User: The target is a DUF72 domain-containing protein from unclassified Caedibacter, possibly just one domain of it: MTNNVYIGCSGWSYQEWKGKFYPLNLSSNHYFDFYTSQFNTIEVNSTFYHYPSLKTVKNWYQKAPSNLKFTFKANQMITHTLKFYEAQEWVKRTYELSTILKEKMGCFLFQLPPSFTFTSQNLEHILTHLNPFFKNVIEFRHPSWWDPEVFKACKLANITICNTIGMRMPEIIIPHQTDLYVRFHGNSTYEANYDDAALLEWSQRIKELNAKEIWIYFNNTRLGHAPYNALNLRRHLNSF
The starting minibinder is: MTFEEFVEELERAESPEEIAKALVKFGPKSEGEDALEVVLNQIAEDEELAEKIIKELKKYDDPNAKLAIAILERILE

This is the structural model for those sequences.
Amino acid sequence: MTNNVYIGCSGWSYQEWKGKFYPLNLSSNHYFDFYTSQFNTIEVNSTFYHYPSLKTVKNWYQKAPSNLKFTFKANQMITHTLKFYEAQEWVKRTYELSTILKEKMGCFLFQLPPSFTFTSQNLEHILTHLNPFFKNVIEFRHPSWWDPEVFKACKLANITICNTIGMRMPEIIIPHQTDLYVRFHGNSTYEANYDDAALLEWSQRIKELNAKEIWIYFNNTRLGHAPYNALNLRRHLNSF
Amino acid sequence: MTFEEFVEELERAESPEEIAKALVKFGPKSEGEDALEVVLNQIAEDEELAEKIIKELKKYDDPNAKLAIAILERILE
């Protein structure tokens, strides 16, 4: 179970977590060490804004415990500017992060904007850009993508569709996927707190899926809820 | 500039300079300041990027730049 279950947060560098998840006097240069002592995965979101330098990624690799997995959010150029039209060079550059992170490489998350709706052409552009060797995850932000044609095509291409909880997306578990990827967004201000009953229910639904790998990230990062929600879900999953 | 316009500008930014320019254009509102802080926390995952953005922001004599610098420096404390 623990070898195939990865639960954490969307980022770690939250000053608001001081006096909550982080000790009150913890300096920011110790946030990463503290976070990685508590979690086995991290969803890096700064990469959306800027590709990290080689120095930065090497530092992450060196500081991370041997069991940590890094999931990287793809740069906005791929998903928001180009929307998978002639984005091959950017996708290739994204995959090169795996050469540095090696055994610590998790998933590549490609989150698309709400304006990007399902068409056969848009789906084809996604499918032709992604190399099935890597752990690719797509997060759609328009309800039109919740369609059996999309589910079938992504499964055939070895692409995991993210279960987006919040952001006005359907909160069903997408069927027939080998791996499970879930992002808990809370509400539009990232403030929602998932209570114990909700997380227990989620843990039961997750266990019944028998997914090969499970990747869960709490993006409700305001007010310090995300890391506590992640720990509570992990506790429920481990109690089975 | 509305928060939605800010998000759109930020999503098109290709460099620390363009990110700084978007931050200068965005004026704080109560809920907008909270969302701004989330974005700046995400940026701060990459200390090298955050330092470059602070350097670019310092080129502006502007209250929005000073606010963004203050938030980033607090996060990096």
Where do they meet?

Expert: The binder's third helix lies along target W12, Y14, N45, S46, Y49, Y190 and R222, while neighboring segments reach target H50, T56, M77 and H80. All structures and binding effects here are computed, not measured in a laboratory.

User: The first candidate edits the binder from E to L at position 45 and E to A at position 77. E45 rests against target W12 and V44 and hydrogen-bonds to N45 and S46; E77 shares a backbone bond with target S28. What happens?

Expert: The pair is predicted to impair binding severely, leaving no reliable pose. Leucine cannot replace glutamate's hydrogen bonds, a likely cause, though neither edit is tested alone.

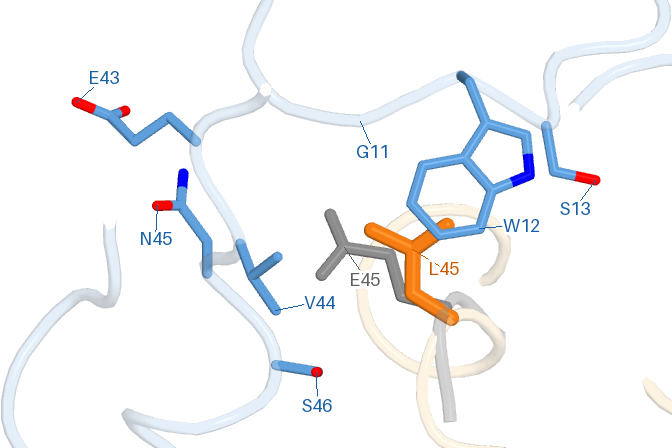
E to L at position 45 near target W12, N45 and S46, with the old side chain gray, the new one orange and target residues blue. These views use one predicted model apiece and draw its polar contacts as dashes; the text counts only contacts that most of the models share.

User: What about D to S at position 34 and Q to I at position 42? D34 forms a salt bridge with target R222, and Q42 contacts target N45 and hydrogen-bonds to Y49.

Expert: They are predicted to impair binding. S34 only grazes target R222, while I42 meets target N45, S46 and Y49 without hydrogen bonding. The lost polar links may be responsible.

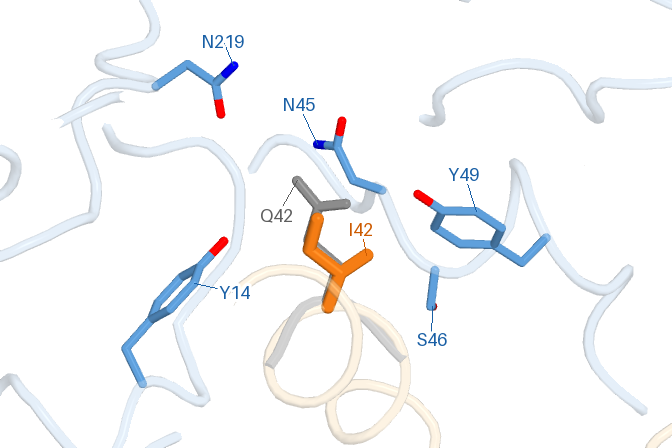
Q to I at position 42 beside target N45, S46 and Y49.

User: And A to G at position 35 with L to F at position 49? A35 has no lasting contact; L49 leans on target H50.

Expert: This is predicted to improve binding and becomes the current lead. F49 touches target Y49 and H50, G35 brushes target T189, and binder F3 reaches target T189 and Y190. A broader ring and a closer approach could both contribute.

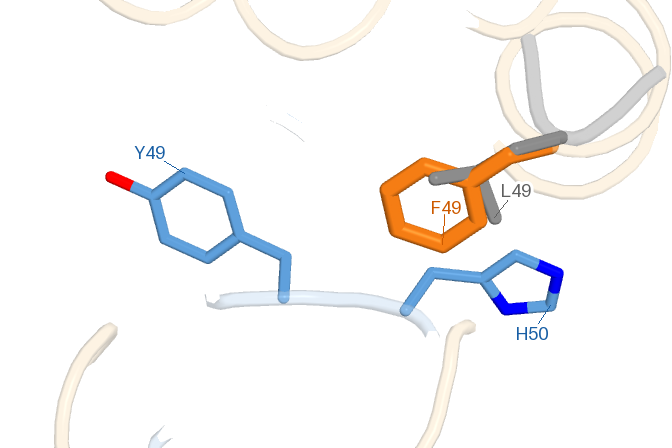
L to F at position 49 with target Y49 and H50.

User: Next is E to Q at position 4, which makes no regular contact, and F to K at position 49, the ring against target Y49 and H50.

Expert: These are predicted to impair binding greatly, and the binder's placement becomes uncertain. Charged lysine is probably a poor substitute against those aromatic neighbors.

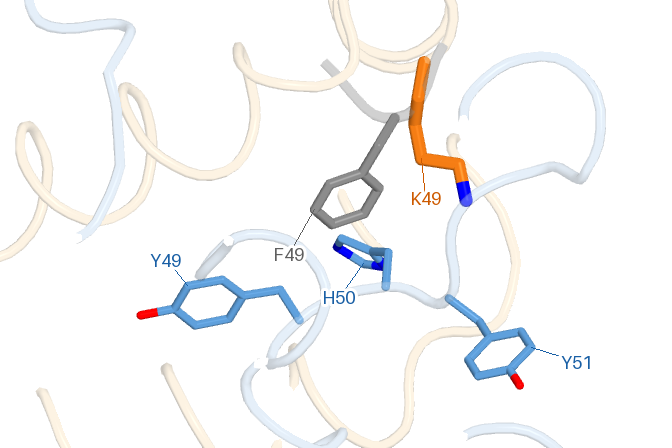
F to K at position 49 near target Y49, H50 and Y51.

User: How about V to A at position 39 and E to Y at position 48? V39 skims target Y49; E48 hydrogen-bonds to target S53 and T56.

Expert: The combination is predicted to impair binding sharply. A39 still skims target Y49, but Y48 lies against target K55 and hydrogen-bonds there instead. That seems a poor exchange for glutamate's hold on the hydroxyls.

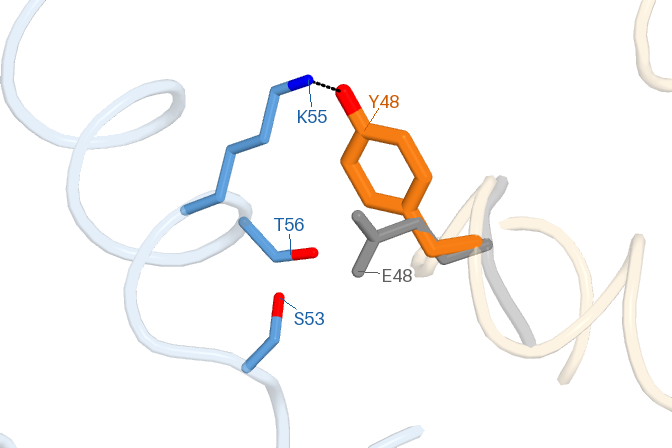
E to Y at position 48 among target S53, K55 and T56.

User: What does V to Y at position 38 do alone? The valine nestles against target Y190 and R222.

Expert: It is predicted to impair binding. Y38 keeps those neighbors, adds target Y14 and hydrogen-bonds to target N219, but binder N41 loses its backbone bond to target S13. The bulky ring may displace the helix.

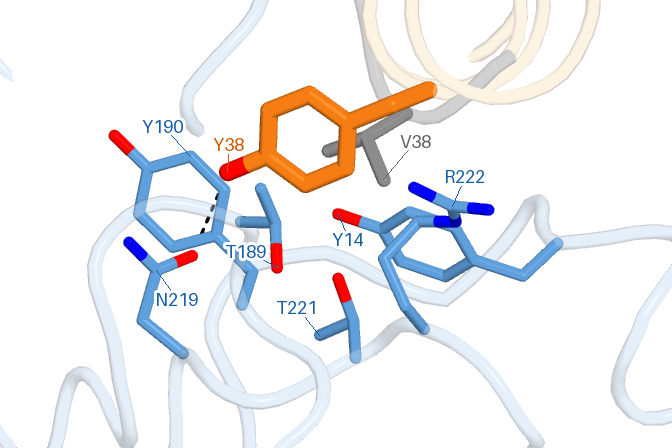
V to Y at position 38 with target Y14, Y190, N219 and R222.

User: Suppose we combine V to N at position 38, beside target Y190 and R222, with E to V at position 45, which hydrogen-bonds to target N45 and S46.

Expert: That is predicted to impair binding drastically, with no dependable pose. Valine, like leucine, cannot satisfy the target's backbone NH groups, though N38 may share the blame.

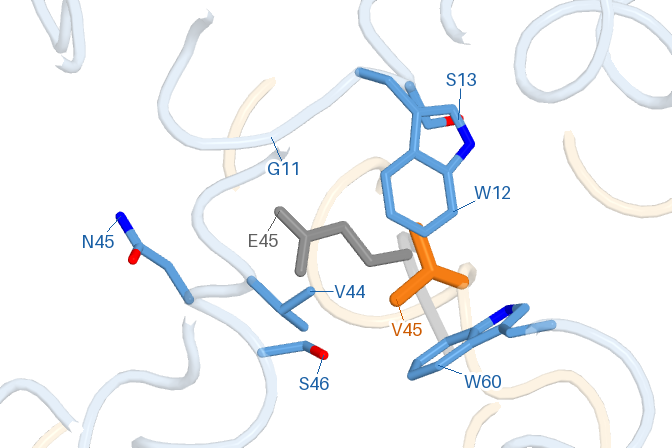
E to V at position 45 near target W12, N45 and S46.

User: And E to I at position 45 with F to N at position 49? The old residues bond to target N45 and S46 and cover target Y49 and H50, respectively.

Expert: Together they are predicted to impair binding heavily, and no trustworthy arrangement emerges. Removing both the carboxylate and the ring plausibly costs two anchors.

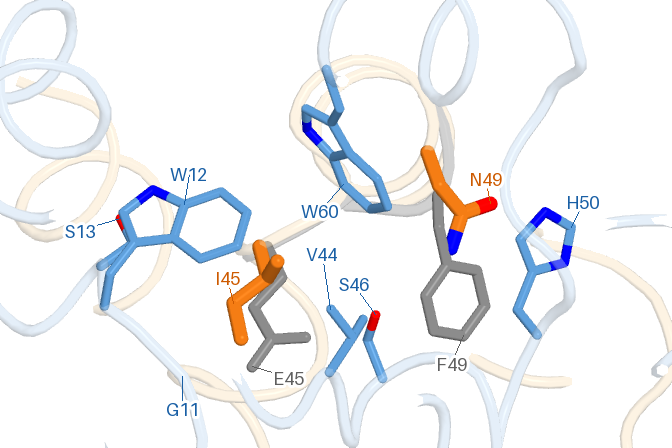
E to I at position 45 and F to N at position 49, with target W12, S46 and H50.

User: What of V to H at position 38 and Q to I at position 42? V38 touches target Y190 and R222, and Q42 now touches just target N45.

Expert: Predicted binding is essentially unchanged, so the current lead stays. H38 keeps valine's neighbors, and I42 spreads across target Y14, N45, S46 and Y49. Either both are tolerated or their effects cancel.

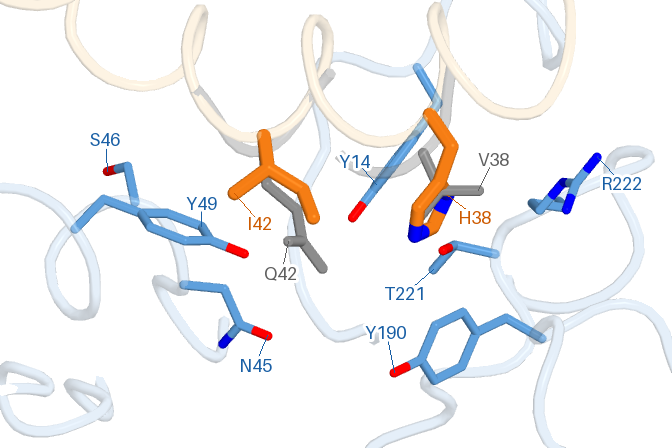
V to H at position 38 and Q to I at position 42, with target Y49, Y190 and R222.

User: Then N to S at position 41? N41 sits against target S13 and Y14, its backbone bonding to S13.

Expert: This edit is predicted to improve binding, making a new current lead. S41 keeps target Y14 and hydrogen-bonds to the backbone of target S13. A short hydroxyl side chain probably suits this close approach.

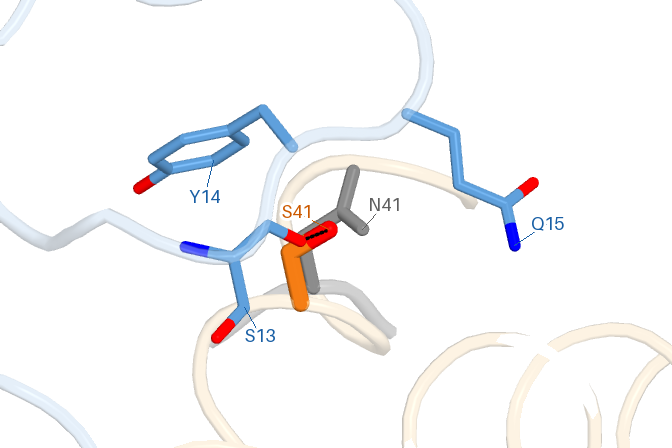
N to S at position 41 beside target S13, Y14 and Q15.

User: Consider D to S at position 34 and V to Q at position 38. D34 pairs with target R222 near the like-charged E191; V38 contacts target Y190 and R222.

Expert: The two are predicted to impair binding. S34 hydrogen-bonds to target E191 and R222, and Q38 to target N219 and T221. These bonds apparently cannot offset losing the salt bridge and binder F3's contacts with target S188 and T189.

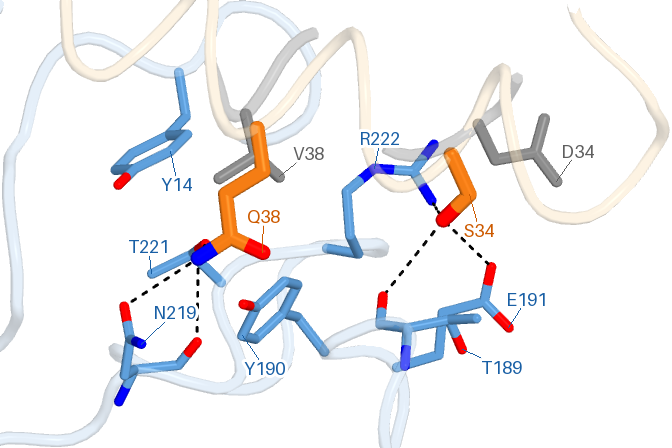
D to S at position 34 and V to Q at position 38, with target E191, N219, T221 and R222.

User: What about V to E at position 7, which has no stable contact, plus V to Y at position 39, which brushes target Y49?

Expert: They are predicted to impair binding substantially. E7 finds no partner. Y39 presses against target Y49, while binder F3 leaves target S188, T189 and Y190, suggesting that the binder shifts.

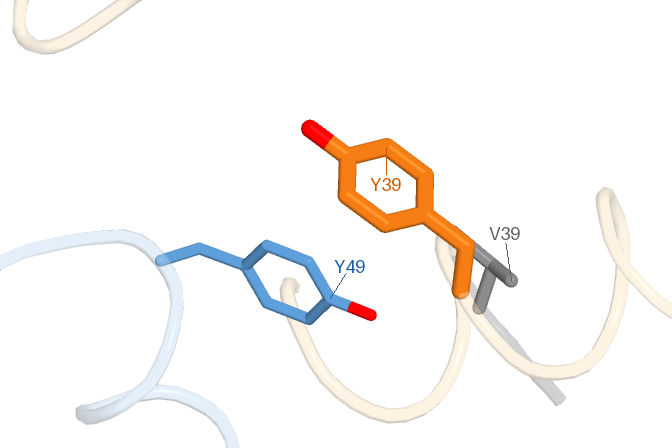
V to Y at position 39 next to target Y49.

User: And V to Y at position 39 with G to L at position 32? V39 grazes target Y49, and G32 grazes target T189.

Expert: This too is predicted to impair binding greatly. L32 makes no lasting contact, Y39 meets target Y49, and binder F3 detaches again. The repetition points toward the tyrosine's bulk.

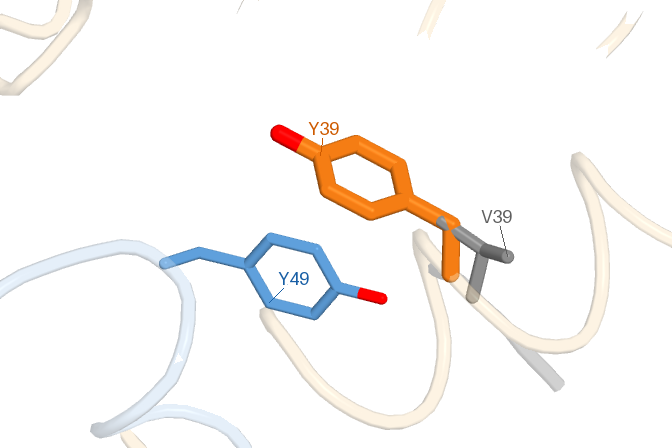
V to Y at position 39 with target Y49.

User: How do E to Q at position 14 and V to Q at position 38 fare? E14 touches target M77; V38 touches target Y190 and R222.

Expert: They are predicted to impair binding. Q14 adds a hydrogen bond to target T81 and Q38 one to target T221, but binder Q38 and D34 no longer lie against target R222. Snug packing may matter more here than added bonds.

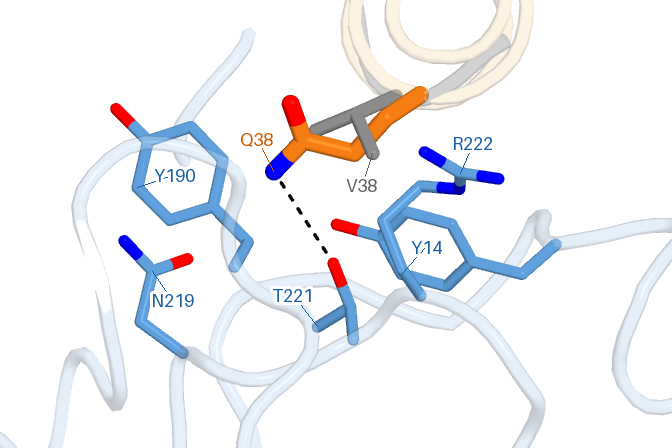
V to Q at position 38 near target Y190, T221 and R222.

User: What about E to D at position 37? E37 lies near the like-charged target E16.

Expert: It is predicted to impair binding. D37 remains near target E16, while binder F3 loses target S188 and binder D34 loses packing against target R222. The contacts give no clear reason, though aspartate generally favors helices less.

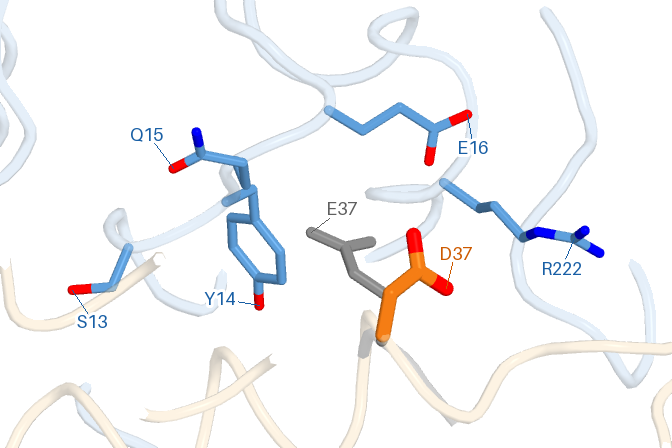
E to D at position 37 near target E16 and R222.

User: And V to Q at position 38 with V to Y at position 39? The first valine contacts target Y190 and R222; the second skims target Y49.

Expert: This pairing is predicted to impair binding severely. Q38 trades its packing for a hydrogen bond to target T221, Y39 meets target Y49, and binder F3 comes away again, consistent with crowding at position 39.

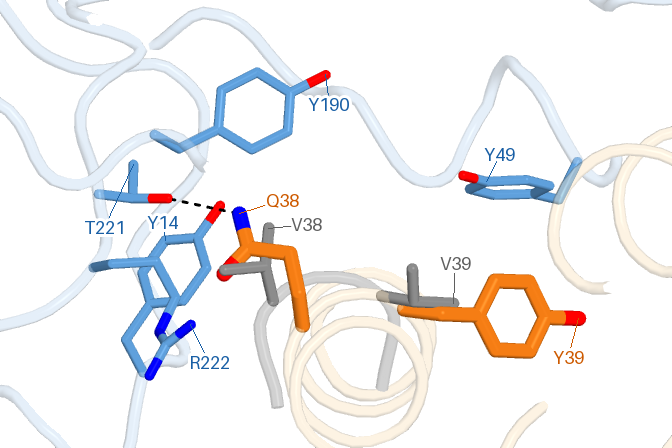
V to Q at position 38 and V to Y at position 39, with target Y49, Y190 and T221.

User: What about V to E at position 7 with K to E at position 52? V7 has no regular partner, and K52 lightly touches target H50.

Expert: These are predicted to improve binding, and the candidate becomes the current lead. E7 hydrogen-bonds to target Y190, while E52 makes no persistent contact. The bond may help, perhaps reachable without Y39, but the edits are not separated.

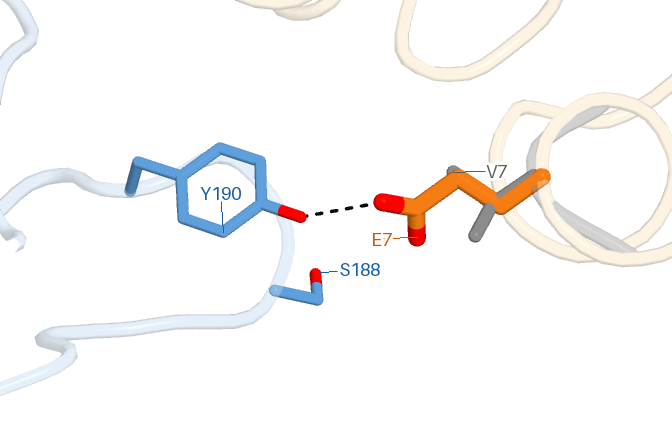
V to E at position 7 beside target S188 and Y190.

User: Which design is best overall?

Expert: That one, predicted to bind far better than the start, with a confidently modelled interface. It carries E7, G35, S41, F49 and E52: MTFEEFEEELERAESPEEIAKALVKFGPKSEGEDGLEVVLSQIAEDEEFAEEIIKELKKYDDPNAKLAIAILERILE

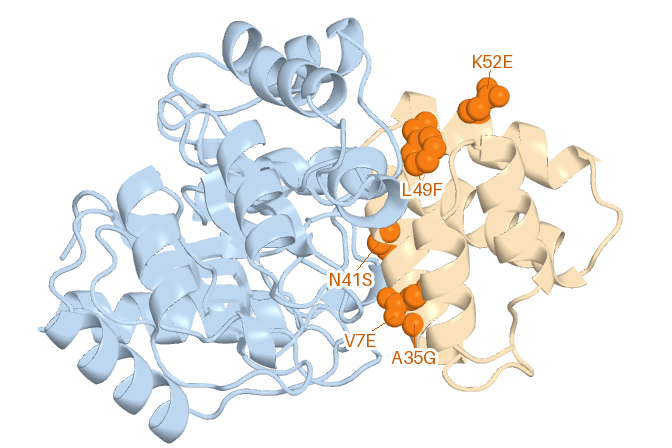
The final complex, with the target pale blue, the binder pale orange and changed side chains as orange spheres.

User: So what does this target want?

Expert: The predictions favor glutamate at binder position 45 for target N45 and S46, and at 48 for target S53 and T56. They favor an aromatic ring at 49 against target Y49 and H50, a small hydroxyl at 41 for target S13, and aspartate at 34 for target R222. Around target Y190, they favor F3, E7 and a compact V38. Most of these preferences are inferred from paired edits.

They disfavor hydrophobic replacements at 45, lysine or asparagine at 49, aspartate at 37, glutamine at 38, and tyrosine at 38, 39 or 48. Extra hydrogen bonds tend not to pay when existing contacts are displaced.